# Reshaping a nanobody against a Sphingomonas DUF2147 protein

The target is a DUF2147 domain-containing protein from Sphingomonas: MRVWSGIVAALGMAVALPASAFAPGVSPAGLWLSPHSNVAVRTAPCGARLCGWVVWASPAARADAKDGGVERLLGTELLENYAADGSGAWTGTVFVPDMGRRFASRIDLPNADTLRIRGCLWGGMLCRSQNWSRIAQVPHG

The starting binder is a 115-residue nanobody: QVQLQESGGGLVQAGGSLRLSCAVSGIVSDNSIYYWYRQAPGKQRELVAIIVFDDDTGYADSAKGRFTISRDNTKNTVYLQMDNLKPEDTAVYYCNAERRGRNYWGQGTQVTVSS

In silico complex, binder last:
Amino acid sequence: MRVWSGIVAALGMAVALPASAFAPGVSPAGLWLSPHSNVAVRTAPCGARLCGWVVWASPAARADAKDGGVERLLGTELLENYAADGSGAWTGTVFVPDMGRRFASRIDLPNADTLRIRGCLWGGMLCRSQNWSRIAQVPHG
Amino acid sequence: QVQLQESGGGLVQAGGSLRLSCAVSGIVSDNSIYYWYRQAPGKQRELVAIIVFDDDTGYADSAKGRFTISRDNTKNTVYLQMDNLKPEDTAVYYCNAERRGRNYWGQGTQVTVSS
Repeated sequence: MRVWSGIVAALGMAVALPASAFAPGVSPAGLWLSPHSNVAVRTAPCGARLCGWVVWASPAARADAKDGGVERLLGTELLENYAADGSGAWTGTVFVPDMGRRFASRIDLPNADTLRIRGCLWGGMLCRSQNWSRIAQVPHG
Repeated sequence: QVQLQESGGGLVQAGGSLRLSCAVSGIVSDNSIYYWYRQAPGKQRELVAIIVFDDDTGYADSAKGRFTISRDNTKNTVYLQMDNLKPEDTAVYYCNAERRGRNYWGQGTQVTVSS
């Protein structure tokens, strides 16, 4: 387990989605699996913004979150208040539960099935990206 | 609870090298962020280097190519290897750990680079 990943997430109950929060076509809303397949996040409109919540996490990912001070991972908001930035990307805040720390963040979709999440610290002195994969249903476990 | 103790500072001629150590005591996870800062007399403290998850590192422009931050988890120690030292590197160097949004600081170690 490495990078700032090992990380976790939850979710989901019936959220009424506002119409037209996102343009038709390739949408950042959906269900996404982490690169290490240990966390799943549901993204959806939250007002005029995009947000993402943990809907599943492996036992190891839940343990890492507890080390970072997050006792209950499911339902935790990881992707906070992303706004379209006019370039086909969204900027907002990512919360990394195993560190207990928020980072300035940008997301985009290199293709319809990939959500790329970039987080940076200290004005870009340290930046990392992760590619999350679209999935059709929440993993069991 | 978490305590940091720097060592390895001293006087060195320009072009020389030093390795600073930061001994970390208390319970600190692999998910902590470690920093080296420095502060010259009359100047603001500046960030020099960052290490996250033992292998993700970042450096200030003034340190790139000359300084290397690393961590040895078996010894609970963070290092700053400083090569090709310049008089401008003269400062008190501080180790800082960040865990769960809290910051812990050492007392600093003096590095003096003579021309």

The site spans a helical stretch of the target around Asp67, loops carrying Asp98, Met99 and Trp122, and strands carrying Arg101, Leu126 and Arg128. The nanobody meets it mainly with its three binding loops, CDR1, CDR2 and CDR3. Numbering is sequential along each chain, with no antibody scheme.

All structures and binding effects here are model predictions, and experiments could show something different.

## Design 1

The binder takes two substitutions, Val52 to Tyr in CDR2 and Arg99 to Leu in CDR3. Val52 rests against the target's Met99 and Leu126, while Arg99 forms a salt bridge and a backbone hydrogen bond with the target's Asp67.

Next to the starting design, this variant is predicted to bind far worse, with no reliable bound structure. Leucine cannot make arginine's polar bonds, and tyrosine may be too bulky for valine's spot. Both are discarded.

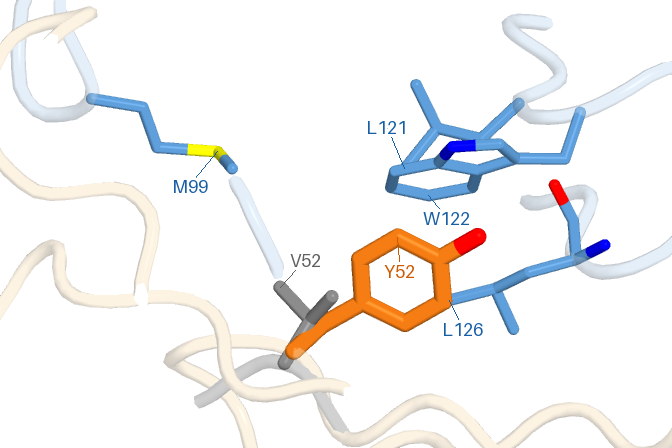
Val52 to Tyr with the target's Met99, Leu121, Trp122 and Leu126, showing the old side chain in gray, the new in orange and target residues in blue. Each close-up shows one of several predicted models, with close polar atoms joined by dashes; only those that persist from model to model count as bonds in the text.

## Design 2

The binder's Phe53 becomes Leu and Arg99 becomes Gln. Phe53, in CDR2, lies against the target's Trp4, Asp98 and Met99, and Arg99 holds its Asp67.

Predicted binding worsens sharply, and the complex cannot be modelled with confidence. Glutamine can hydrogen bond but lacks the charge for a salt bridge, which may matter, though the lost ring could also contribute. The starting design remains the running best.

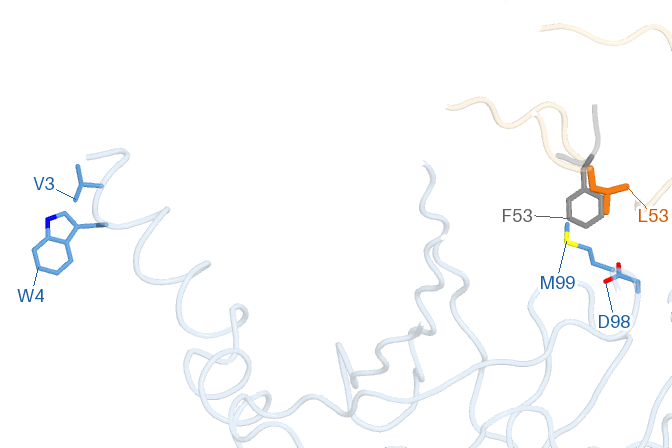
Phe53 to Leu with the target's Trp4, Asp98 and Met99.

## Design 3

The binder's substitutions are Asn31 to Phe, Asp54 to Glu, Gly58 to Ala and Gly101 to Ala. Asn31, in CDR1, touches the target's Asp98 and Met99 and hydrogen bonds to the Asp98 backbone. Asp54 has no lasting contact, Gly58 grazes the target's Met125 and Leu126, and Gly101 grazes its Gly100.

If you make these changes, predicted binding goes up, and all four enter the running best. The nanobody shifts position. Its Glu54 forms a salt bridge with the target's Arg128, which its Phe53 now also touches, and its Ala58 meets the target's Trp122 and Leu126. Phe31 finds no steady partner, and Ala101 stays peripheral. Glutamate's longer reach and alanine's methyl group plausibly help, but neither is tested alone.

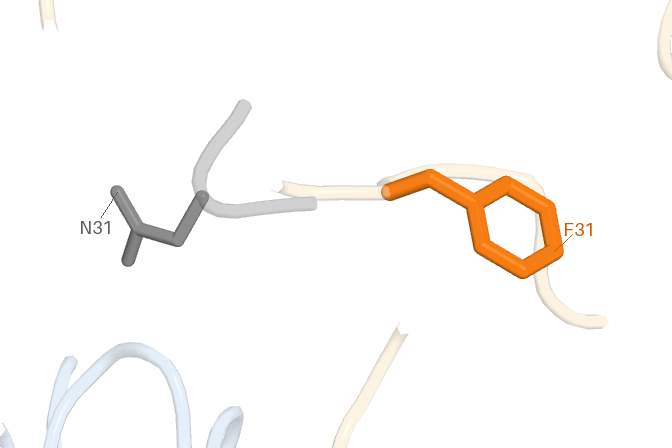
The binder's Asn31 to Phe, with no target residue close enough to draw.

## Design 4

The binder's Ser32 becomes Val and Glu98 becomes Asp. Ser32, in CDR1, touches the target's Met99, and Glu98, in CDR3, forms a salt bridge with its Arg101.

Once these are introduced, the modelled interaction weakens, so neither is kept. The shorter acid still pairs with the target's Arg101, but Val32 loses Met99, and the binder's Phe53 leaves the target's Arg128. A branched valine may fit poorly where serine sat, or aspartate may pull the loop out of place.

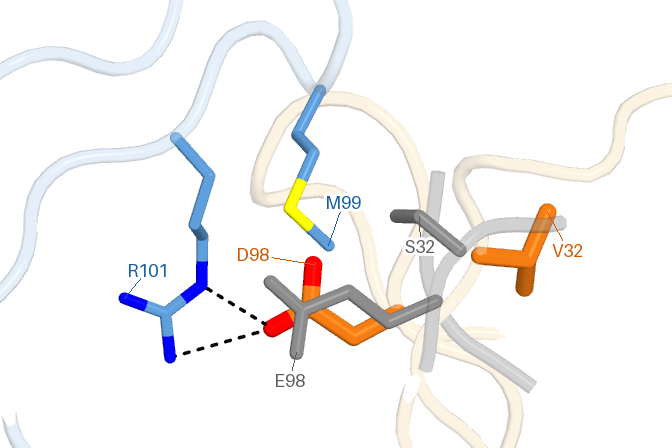
Glu98 to Asp and Ser32 to Val with the target's Met99 and Arg101.

## Design 5

The only substitution is Asp56 to Tyr, in the binder's CDR2. The aspartate forms a salt bridge with the target's Arg128.

The calculations predict much weaker binding and yield no dependable complex. Here the loss belongs to one position. A large neutral ring probably both removes the charge pairing and crowds the target's strand. Asp56 stays.

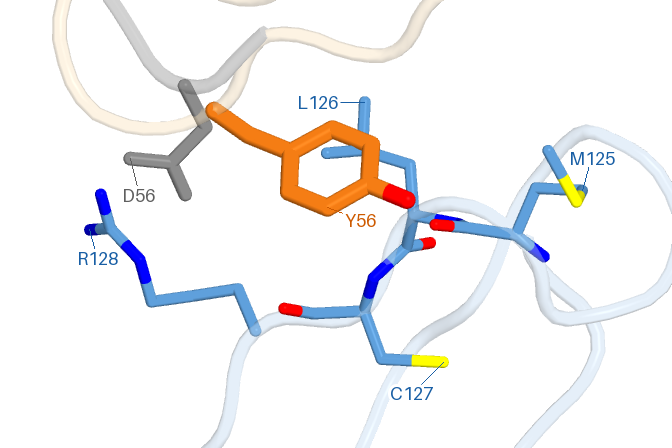
Asp56 to Tyr with the target's Met125, Leu126, Cys127 and Arg128.

## Design 6

The binder takes Glu54 to Tyr, Asp56 to Trp, Arg99 to Asn and Arg100 to Asn. Both acids pair with the target's Arg128. Arg99 hydrogen bonds to the backbone of the target's Asp67, while Arg100 bonds to the backbone at Lys66 and Asp67 and lies along Gly68 and Gly69.

In this binder, the set greatly reduces predicted binding and leaves the placement unresolved. Stripping charged anchors from both CDR2 and CDR3 is the likely cause. The running best is unchanged.

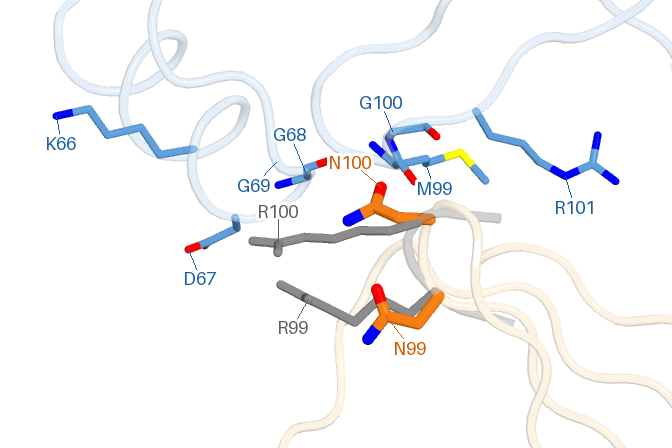
Arg99 to Asn and Arg100 to Asn with target residues including Lys66, Asp67, Gly68 and Gly69.

## Design 7

The binder's substitutions are Ile33 to Val, Ile50 to Leu, Phe53 to Arg and Tyr59 to Asn. On the target, Ile33 touches Met99 and Arg101, Ile50 touches Trp122 and Leu126, and Phe53 touches Met99, Phe103 and Arg128. Tyr59 only brushes Trp122 and Met125.

Next to the running best, this variant is expected to bind far worse, and no convincing complex emerges. Much of the hydrophobic face changes at once, and the new arginine could be repelled by the target's Arg128. None is carried forward.

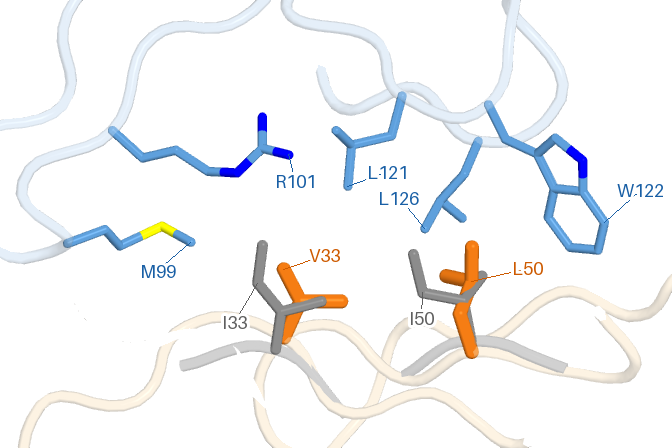
Ile33 to Val and Ile50 to Leu with the target's Met99, Arg101, Trp122 and Leu126.

## Design 8

The binder's Ile50 becomes Val, with no other change. This CDR2 residue sits against the target's Trp122 and Leu126.

Predicted binding improves, and Val50 joins the running best. Valine keeps the Trp122 contact and gives up Leu126, so the contacts alone do not explain the gain. Trimming one carbon while keeping the branch next to the backbone may relieve crowding.

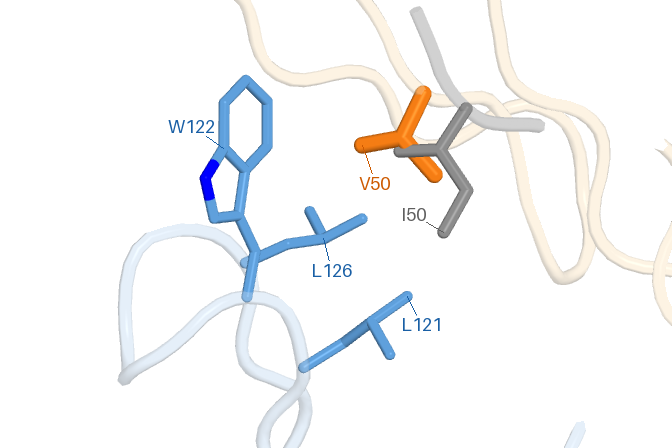
Ile50 to Val with the target's Leu121, Trp122 and Leu126.

## Design 9

The binder takes Tyr35 to Val and Asp56 to Glu. Tyr35, in CDR1, is only marginally in contact with the target's Arg101 and Leu121. Asp56 touches the target's Leu126 and pairs with its Arg128.

If you make both, predicted binding falls steeply, with no trustworthy bound structure. The charge is preserved, so either the acid's length matters or Tyr35 supports the binder's own shape. Both are dropped.

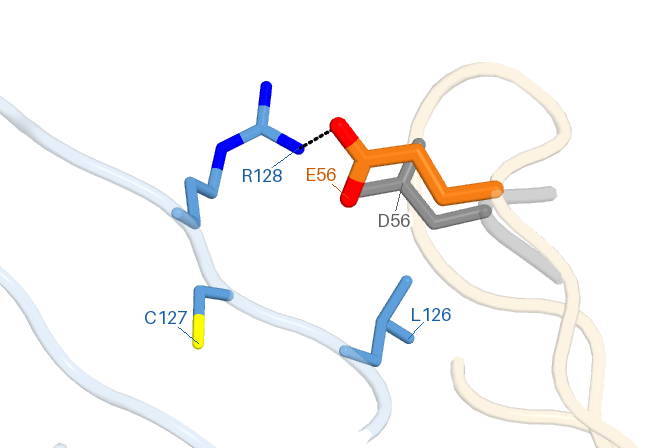
Asp56 to Glu with the target's Leu126, Cys127 and Arg128.

## Design 10

The binder's Glu54 becomes Leu and Arg100 becomes Asn. Glu54 now only skims the target's Arg128, while Arg100 hydrogen bonds to the target's backbone at Asp67 and rests on Gly68.

With these introduced, the modelled interaction weakens greatly and the binder's position becomes uncertain. Arg100 is the likelier loss, since it makes the firmer contacts and asparagine has far less reach. The running best stands.

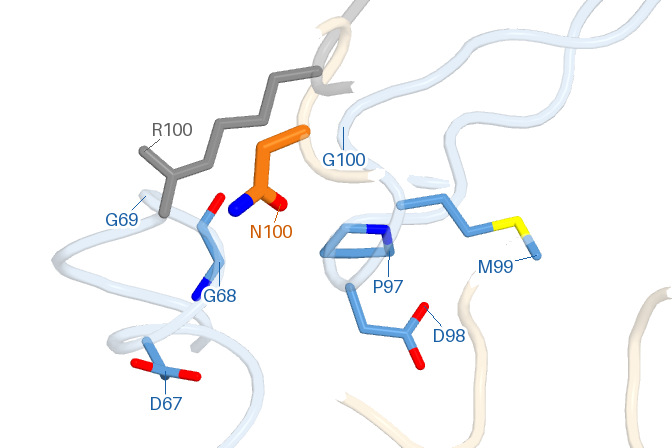
Arg100 to Asn with target residues including Asp67, Gly68, Gly69 and Met99.

## Design 11

The binder's substitutions are Phe31 to Tyr, Phe53 to Ser, Glu54 to Asp and Glu98 to Asp. On the target, Phe31 now lies against Asp98 and Met99, and Phe53 against Met99, Phe103 and Arg128. Glu54 skims Arg128, and Glu98 pairs with Arg101.

The calculations predict weaker binding, and none is kept. Tyr31 adds a contact with the target's Asp67, and the shortened acid at 98 keeps its salt bridge, but Ser53 and Asp54 have no steady partners. Losing nonpolar contact at position 53 is one plausible cost.

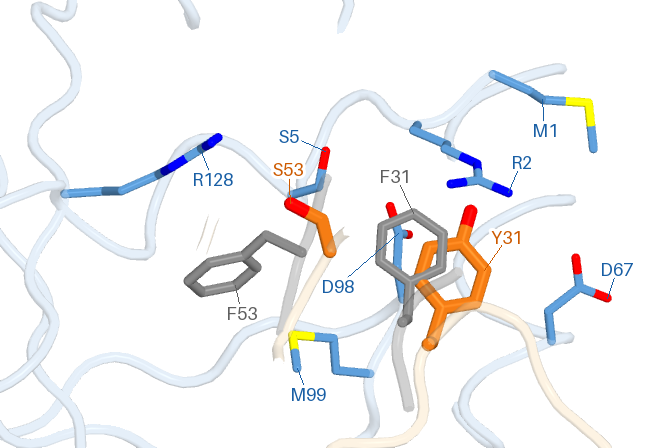
Phe31 to Tyr and Phe53 to Ser with target residues including Asp67, Asp98, Met99 and Arg128.

## Design 12

The binder takes Tyr35 to Phe, Val52 to Pro, Phe53 to Leu and Tyr59 to Asp. Val52 touches the target's Leu126, and Phe53 its Met99, Phe103 and Arg128. Both tyrosines are at the fringe, Tyr35 near the target's Arg101 and Leu121, and Tyr59 near its Trp122 and Met125.

This combination sharply reduces predicted binding and gives no credible complex. Proline at 52 removes a backbone hydrogen bond donor and might distort CDR2, though any of the four could contribute. All are set aside.

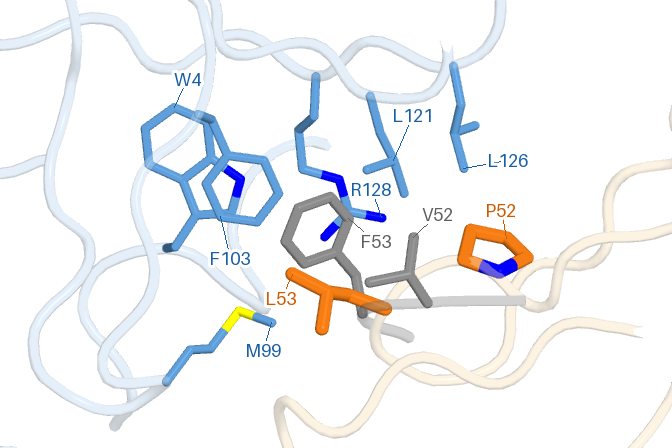
Phe53 to Leu and Val52 to Pro with target residues including Met99, Phe103, Leu126 and Arg128.

## Design 13

The binder's Asp30 becomes Arg and Phe53 becomes Pro. Asp30, in CDR1, has no consistent target contact, while Phe53 spans the target's Met99, Phe103 and Arg128.

Next to the running best, this variant is predicted to bind better, and both substitutions are carried forward. Arg30 forms a salt bridge with the target's Asp64, and Pro53 keeps only Met99. The binder's Arg99 regains its salt bridge to the target's Asp67, and its Arg100 adds a backbone-to-backbone hydrogen bond with the target's Met99. A positive charge likely suits the acidic helix, and proline may steady CDR2, but their shares cannot be separated.

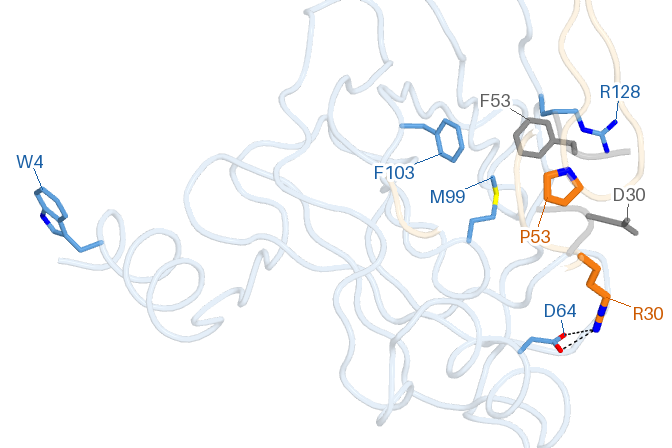
Asp30 to Arg and Phe53 to Pro with target residues including Asp64, Met99, Phe103 and Arg128.

## Design 14

The binder takes Phe31 to Arg and Glu98 to Asp. Phe31 now rests against the target's Asp64, Asp67, Asp98 and Met99, and Glu98 pairs with its Arg101.

Predicted binding worsens, so the running best holds. Arg31 forms a salt bridge with the target's Asp98, and position 98 of the binder still reaches Arg101. However, the binder's Arg30 and Arg99 lose their bonds to the target's Asp64 and Asp67. Another arginine may unsettle these neighbors, although Glu98 to Asp, shared with designs 4 and 11, is also a suspect.

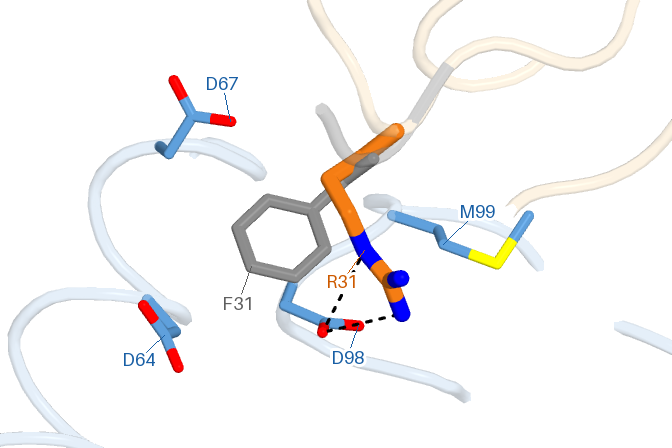
Phe31 to Arg with the target's Asp64, Asp67, Asp98 and Met99.

## Design 15

The binder's Pro53 becomes Leu and Ala58 becomes Ile. Pro53 touches the target's Met99, and Ala58 its Leu126.

If you make these changes, predicted binding drops a long way, and no bound arrangement is well supported. Isoleucine may overfill a space suited to a methyl group. Leu53 also accompanied the large losses in designs 2 and 12, though it is never tested alone. Neither is kept.

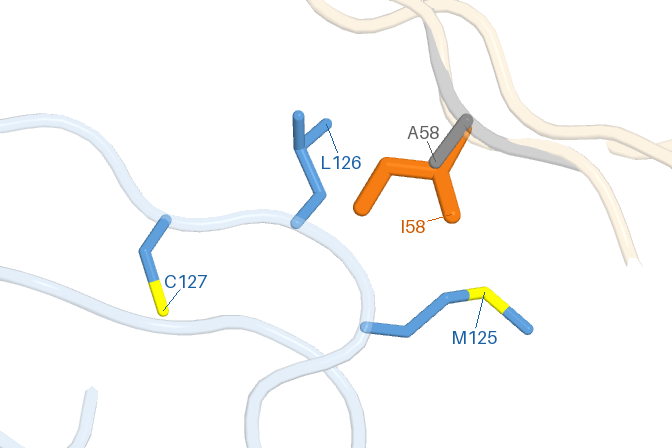
Ala58 to Ile with the target's Met125, Leu126 and Cys127.

## Design 16

The single substitution is Val52 to Thr, where the binder touches the target's Leu126.

Once it is introduced, the modelled interaction persists almost unaltered. Thr52 loosens against Leu126, while the binder's Val50 picks up the target's Leu121 and its Glu54 touches the target's Arg128. Threonine has nearly valine's shape, which suggests that size matters more here than strict hydrophobicity. The running best keeps Val52.

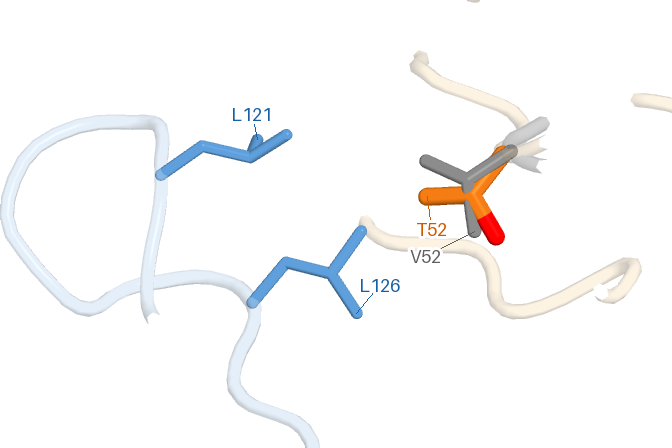
Val52 to Thr with the target's Leu121 and Leu126.

## What this target wants

The overall best is design 13: QVQLQESGGGLVQAGGSLRLSCAVSGIVSRFSIYYWYRQAPGKQRELVAVIVPEDDTAYADSAKGRFTISRDNTKNTVYLQMDNLKPEDTAVYYCNAERRARNYWGQGTQVTVSS

It carries Asp30 to Arg, Asn31 to Phe, Ile50 to Val, Phe53 to Pro, Asp54 to Glu, Gly58 to Ala and Gly101 to Ala. It is predicted to bind far better than the starting nanobody, with a confidently modelled interface.

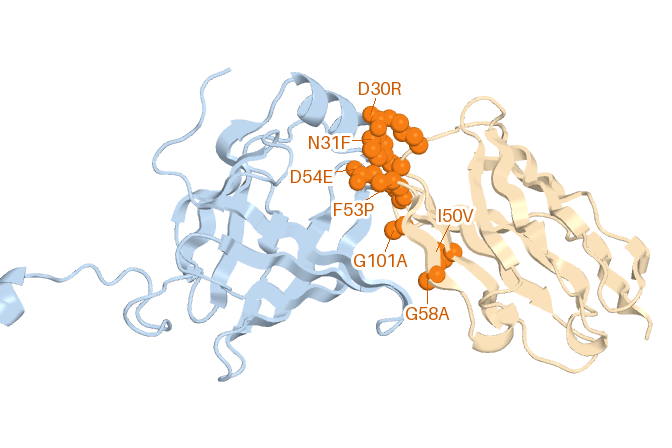
The final complex, with the target in pale blue, the binder in pale orange and side chains that differ from the start as orange spheres.

The predictions favor complementary charges around a compact nonpolar center. The binder's Arg30, Arg99 and Arg100 hold the target's stretch from Asp64 to Gly69, helped by a hydrogen bond from its Ser29. The binder's Asp56 and Glu98 answer the target's Arg128 and Arg101.

In the center, the binder's Phe31, Ile33 and Pro53 cover the target's Met99. Small side chains suit the rest of that surface, with the binder's Val50 against the target's Trp122, and its Ala58 and Val52 against Leu126. Threonine serves about as well at 52.

The predictions disfavor replacing the binder's Asp56, Arg99 or Arg100, shortening Glu98, adding bulk at 52 or 58, and placing leucine at 53. Most of these warnings come from combined substitutions. The firmest single-position evidence favors valine over isoleucine at 50 and aspartate over tyrosine at 56.